# Designing a nanobody against the Streptomyces mini-circle protein

Target, the mini-circle protein from Streptomyces: MPSGWSPLELLKHLAYVERRWLRWGFLGEEMDERTAWGDDDPESGRWQVREDESPAQIRDLFARECAHSRRIVAAAGLQDRAADTGRFPPPAEPPTLSWILFHVLQEYARHAGHLDVVRELTDGRVGE

Starting nanobody, numbered sequentially along the chain: QVQLVESGGGSVQAGGSLRLSCAASGNISSIRRMGWFRQAPGKEREGVAALNWRDGDTYYADSVKGRFTVSLDNAKNTVYLQMNSLKPEDTALYYCAALFVVLRGGVLDSELYLYWGQGTQVTVSA

This is the structural model for those sequences.
């Protein structure tokens, strides 16, 4: 069962948001749907952390995806179009980086309130 | 999907020359940039040279400018690295790599390249 209160579930989800928009999207890295979505369920909108995944593994995943996104953005211009080999295949014209970044920003903005609530619950629970 | 196969590595004395080849197959029409990278034992992989597939523009690391030349044979889908005036510090495993989008920067940033060959060893004796 997804819980909107788990900071690890949200963090893992955001790692895959980064991957789907920047690696798979902008760079056009060829990947299958499972690699792009991980344990995010696009049909239900639920996010999951598996029992065998540690907090350290998820933090490392997020850090790696974000670092890769930063390298991509630093090497590109806002009006550059994504490759057509990944998330945005023909016949439609691939989006610009600016369009992609607005969608990534939307994901973070939508979840900003979730992070504040989860942080408060985690601080109260972890105390040590 | 793109497959890249390097060849032409070997051993040579300092001051000598070698020519590396990188044959591309598979989804060649998607290739926009090819790069040459190298990695010496215990060191990070570093960019050496790159070539844009469409316009033929070339780029070189400062350490190899004037000594190395990258070129493309479109008929054979093969990128070459001509290495002249070789030095012991050029000793490394050399890789070619491909990128499906041309970016304004990061031309020699290995983290941005998507497909990689297996590498070919170059050894330069003092």

All structures and outcomes here are computed predictions rather than measurements.

## Round 1

Q: What does R104N do in the binder's CDR3 loop?

A: It is predicted to be harmless, and the starting design remains the lead. Asn104 gives up arginine's contact with target Gly77 but keeps the hydrogen bond to target Ala75. That bond joins backbone to backbone, which may explain the tolerance.

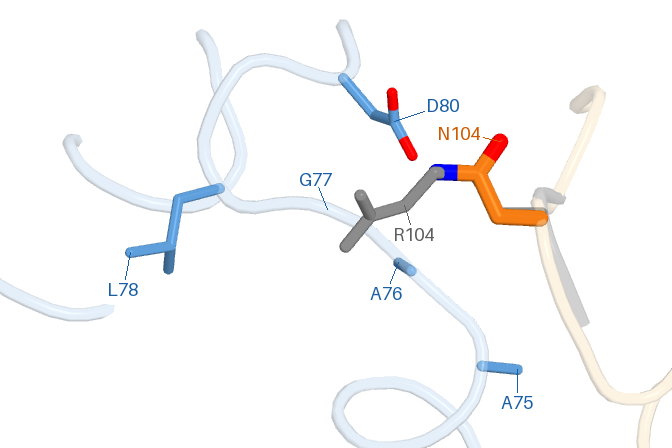
R104N near target Ala75 and Gly77, with the old side chain gray, the new one orange and target residues blue. Here and below, any dashes link polar atoms that lie close in one sampled model; only those that persist from model to model count as bonds in the text.

## Round 2

Q: How does G105D+E111D, also in CDR3, compare?

A: Predicted affinity is about the same, so neither mutation is kept. The backbone hydrogen bonds to target Ala75 and His68 persist. Asp111 adds a salt bridge to target Arg71, with no net benefit for the pair.

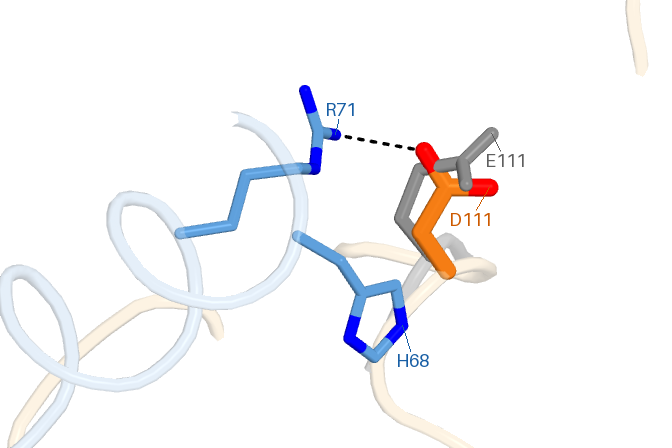
E111D beside target His68 and Arg71.

## Round 3

Q: What follows from F100V+G105N in CDR3?

A: The modelled interaction gets stronger, and this becomes the current lead. The smaller Val100 still touches target Thr85, while Asn105 keeps the backbone bond to target Ala75 and now also rests against it. Binder Leu103 loses contact with target Phe26. The added packing may help, but neither mutation is tested alone.

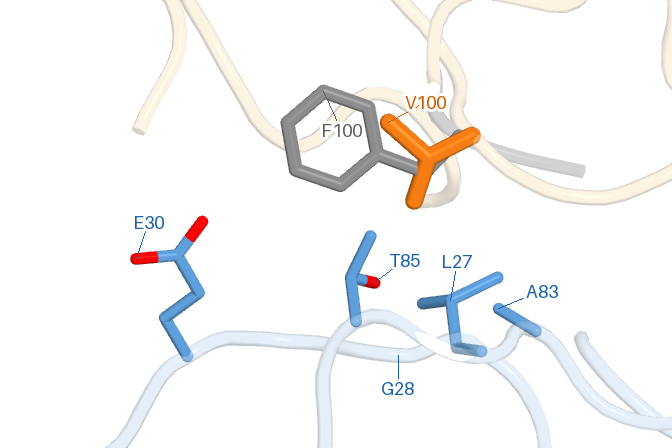
F100V near target Gly28, Ala83 and Thr85.

## Round 4

Q: What happens when CDR3 takes V100Q+L103V+E111D+Y115K?

A: The set is expected to reduce affinity greatly and is dropped. Gln100 and Val103 still touch target Thr85 and Ala75, respectively. Asp111 gains a salt bridge to target Arg71 but loses the backbone bond to target His68. Lys115 replaces tyrosine's hydrogen bond to target Glu30 with a salt bridge, and binder Arg104 leaves target Ala76. The new charge pairs apparently cannot offset the other changes.

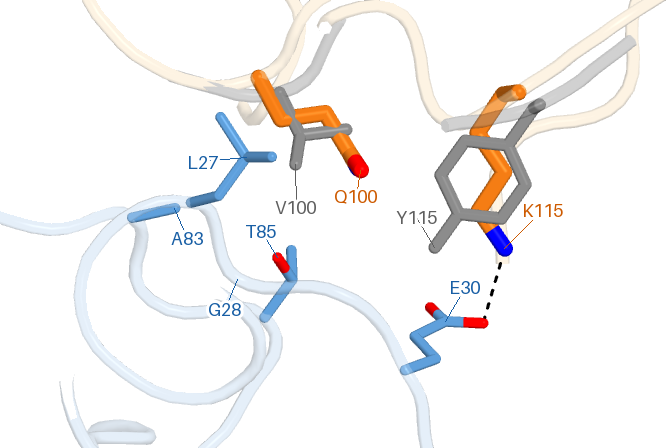
V100Q+Y115K with target Glu30, Ala83 and Thr85.

## Round 5

Q: Does shortening a CDR3 side chain with L114V matter?

A: It is predicted to be advantageous and joins the current lead. Val114 keeps leucine's contacts with target Leu27 and Glu29, while binder Leu112 trades target Arg71 for target Leu27. A compact, branched hydrophobic residue may let the loop settle more comfortably here.

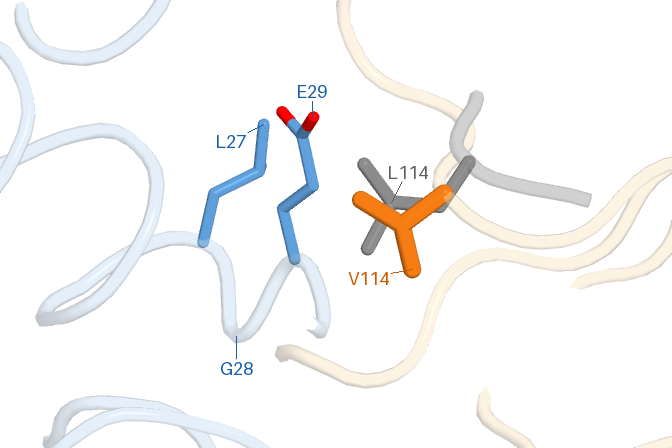
L114V against target Leu27, Gly28 and Glu29.

## Round 6

Q: How does N27L+S30L+E111T+L112Y, spanning CDR1 and CDR3, fare?

A: The predicted effect is strongly negative, and the current lead stands. In that lead, binder Asn27 and Ser30 only graze the target around Thr85, Glu111 meets target His68 and Arg71, and Leu112 lies against target Leu27 and Ile72. The variant cannot be placed reliably, so its contacts are unknown. Tyrosine may crowd the hydrophobic patch, though any of these mutations could contribute.

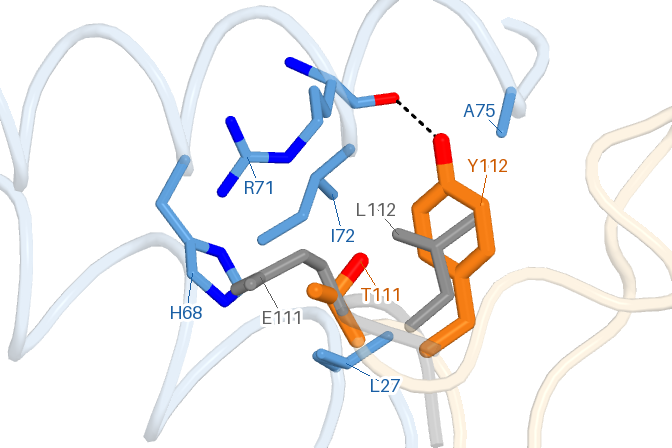
E111T+L112Y near target Leu27, His68, Arg71 and Ile72.

## Round 7

Q: What about L103S+R104S+D109E+E111D in CDR3?

A: The modelled interaction gets much weaker, so the set is discarded. Ser103 exchanges packing on target Ala75 for a hydrogen bond to target Asp80. Ser104 loses arginine's links to the target: the Ala75 backbone bond, packing on Ala76 and Gly77, and a salt bridge to Asp80. The salt bridge to target Arg71 passes from binder position 109 to 111, which loses its bond to target His68. Binder Glu109 and Leu112 now touch target Ala75, suggesting a shifted loop.

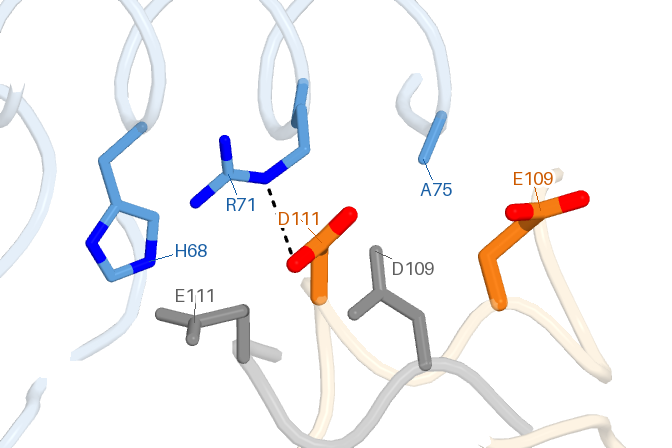
D109E+E111D with target His68, Arg71 and Ala75.

## Round 8

Q: What does L103R do by itself in CDR3?

A: It is predicted to be severely damaging and is not kept. Binder Leu103 sits against target Ala75, whereas the arginine variant has no dependable binding pose. A long, charged side chain probably suits this nonpolar spot poorly.

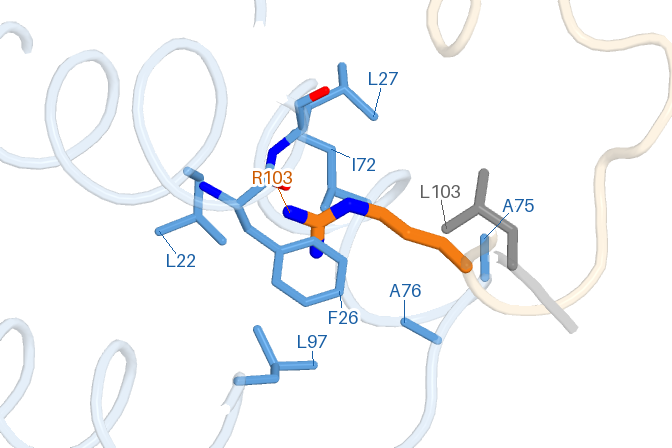
L103R overlaid on the earlier design's pose, near target Phe26, Leu27 and Ala75.

## Round 9

Q: What comes of adding a carbon to CDR3 with V100I?

A: It is expected to reduce affinity, so Val100 stays. Ile100 contacts target Gly28 and Ala83 instead of Thr85. Binder Leu103 gains target Ala76, but Val101 loses target Ala82 and Tyr115 loses its hydrogen bond to target Glu30. Isoleucine's shape may nudge its neighbours out of position.

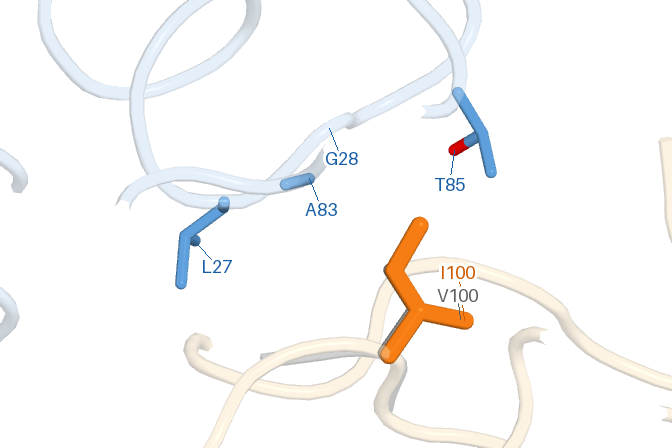
V100I among target Gly28, Ala83 and Thr85.

## Round 10

Q: How do CDR1 and CDR3 respond to S30R+V100S+N105Y+Y115H?

A: The predicted effect is negative, leaving the current lead unchanged. Arg30 reaches target Asp84 and Thr85, forming a salt bridge with the former, but Ser100 only brushes the surface that valine packed against. Tyr105 bonds to the target backbone at Ala75 instead of Ala74, and His115 loses the hydrogen bond to target Glu30. The CDR3 losses may outweigh the CDR1 gain.

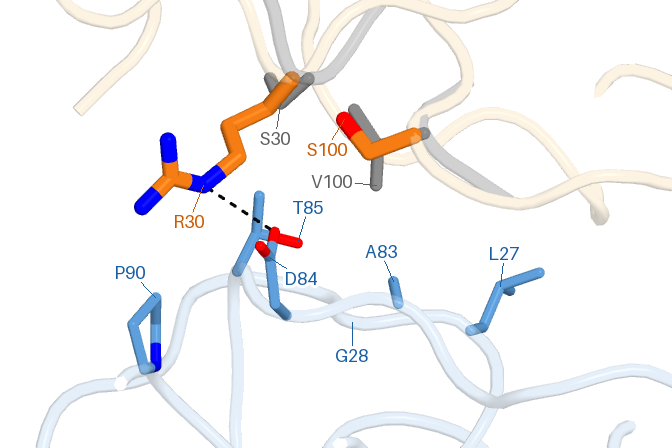
S30R+V100S near target Ala83, Asp84 and Thr85.

## Round 11

Q: Where does the CDR3 pair L103I+V114D take the design?

A: It is predicted to be very harmful and is set aside. Binder Leu103 normally meets target Ala75, and Val114 meets target Leu27 and Glu29, but this variant yields no trustworthy pose. Aspartate would plausibly be ill suited beside a leucine and another acid, though Ile103 may share the blame.

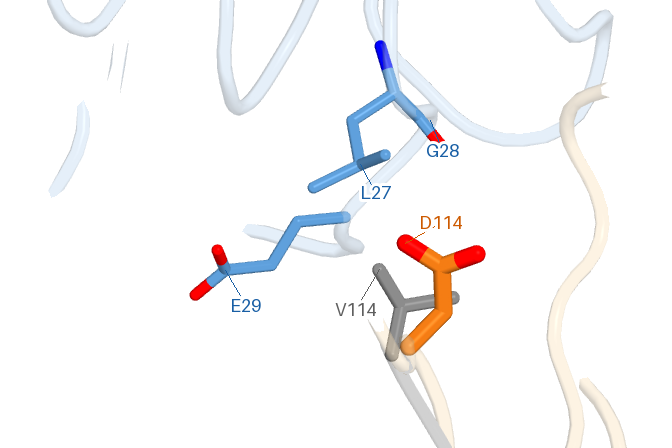
V114D overlaid on the earlier design's pose, beside target Leu27 and Glu29.

## Round 12

Q: What does V114P do at that CDR3 position?

A: The modelled interaction gets weaker, and Val114 is retained. Pro114 still touches target Leu27 and Glu29, but binder Gln1 and Tyr115 lose their hydrogen bonds to target Glu30, with Tyr115 bonding to the backbone of target Gly28 instead. Proline's rigid ring may redirect the adjacent tyrosine.

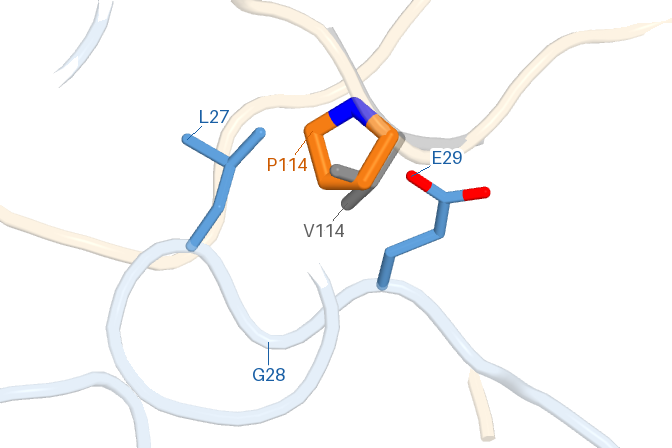
V114P next to target Leu27, Gly28 and Glu29.

## Round 13

Q: Does replacing a CDR3 acid through E111H change anything?

A: It is predicted to be tolerated, without displacing the current lead. Like glutamate, His111 makes a backbone hydrogen bond to target His68 and leans on target Arg71. A negative charge therefore seems dispensable here.

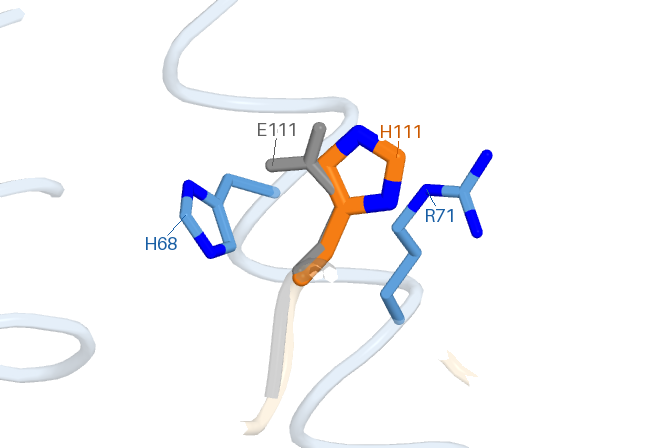
E111H alongside target His68 and Arg71.

## Round 14

Q: What is the effect of V101T+E111R in CDR3?

A: The pair is expected to reduce affinity and is not adopted. Binder Val101 nestles among target Phe26, Leu27, Ala82 and Ala83. The more polar Thr101 packs only against Ala83 and hydrogen-bonds to the Phe26 backbone. Arg111 keeps glutamate's contacts but brings a positive charge close to target Arg71. Lost packing and repulsion are both plausible causes.

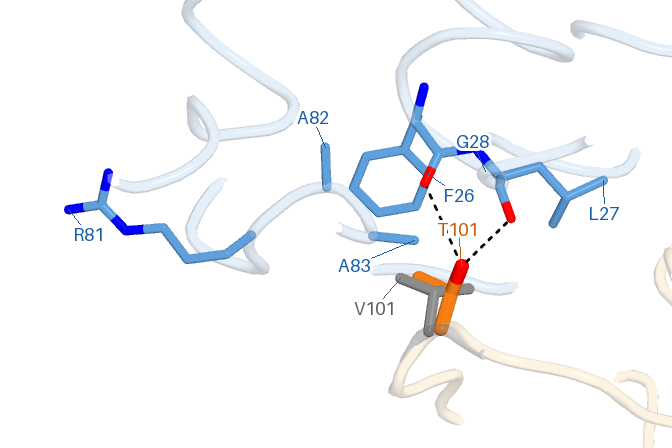
V101T among target Phe26, Leu27, Ala82 and Ala83.

## Round 15

Q: How does M34Y+N52T+V107F+E111L, spread over all three CDRs, fare?

A: It is expected to enhance affinity and becomes the current lead. Binder positions 34, 52 and 107 make no lasting target contact before or after. Leu111 keeps the backbone bond to target His68 and the contact with target Arg71, and now also packs against His68. Binder Leu112 loses target Leu27. The new packing could explain the gain, but indirect effects of the other mutations cannot be excluded.

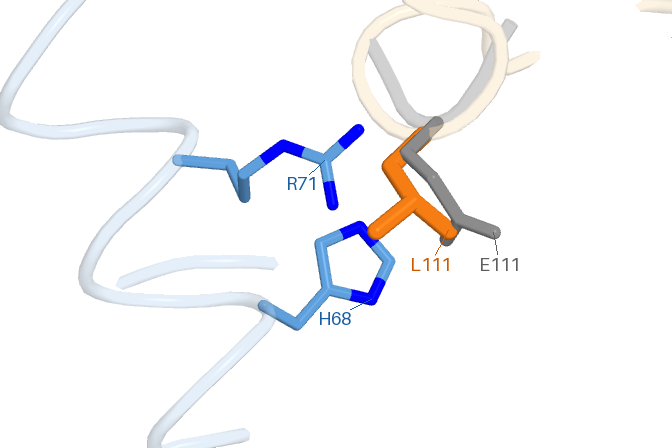
E111L with target His68 and Arg71.

## What does this target want from a binder?

The best design carries M34Y+N52T+F100V+G105N+V107F+E111L+L114V. Its interface is confidently modelled, and its predicted interaction is far stronger than the starting design's.

Final sequence: QVQLVESGGGSVQAGGSLRLSCAASGNISSIRRYGWFRQAPGKEREGVAALTWRDGDTYYADSVKGRFTVSLDNAKNTVYLQMNSLKPEDTALYYCAALVVVLRNGFLDSLLYVYWGQGTQVTVSA

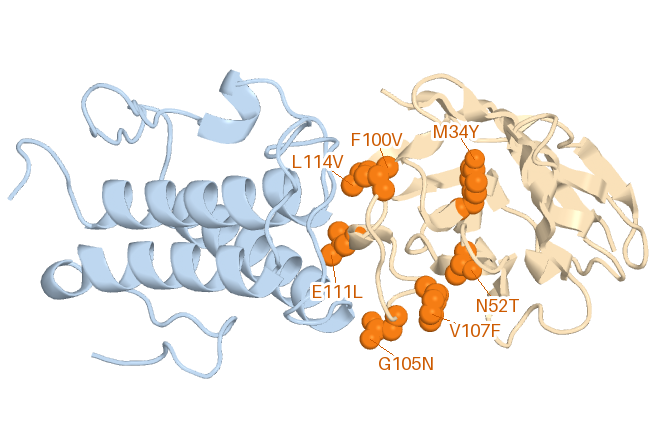
The final complex, with the target pale blue, the binder pale orange and side chains that differ from the start as orange spheres.

The predictions favor an interface carried by aliphatic side chains in CDR3. These are Val100 at target Gly28 and Thr85, Val101 among target Phe26, Leu27, Ala82 and Ala83, Leu103 on target Ala75, Leu112 on target Ile72, and Val114 against target Leu27 and Glu29. Binder position 111 accepts several side chains while keeping its backbone bond to target His68, with leucine in the best design.

Around this core, they favor keeping the polar links from binder Arg104 and Asn105 to the target backbone at Ala75 and Ala74, from Asp109 to target Arg71, and from Gln1 and Tyr115 to target Glu30.

In the binder, they disfavor Arg103, Ile100 and Pro114. Evidence from combined mutations also argues, less firmly, against polar residues at 100, 101 and 103, arginine at 111, tyrosine at 112 and aspartate at 114. Overall, they favor preserving hydrophobic fit and backbone hydrogen bonds over adding salt bridges.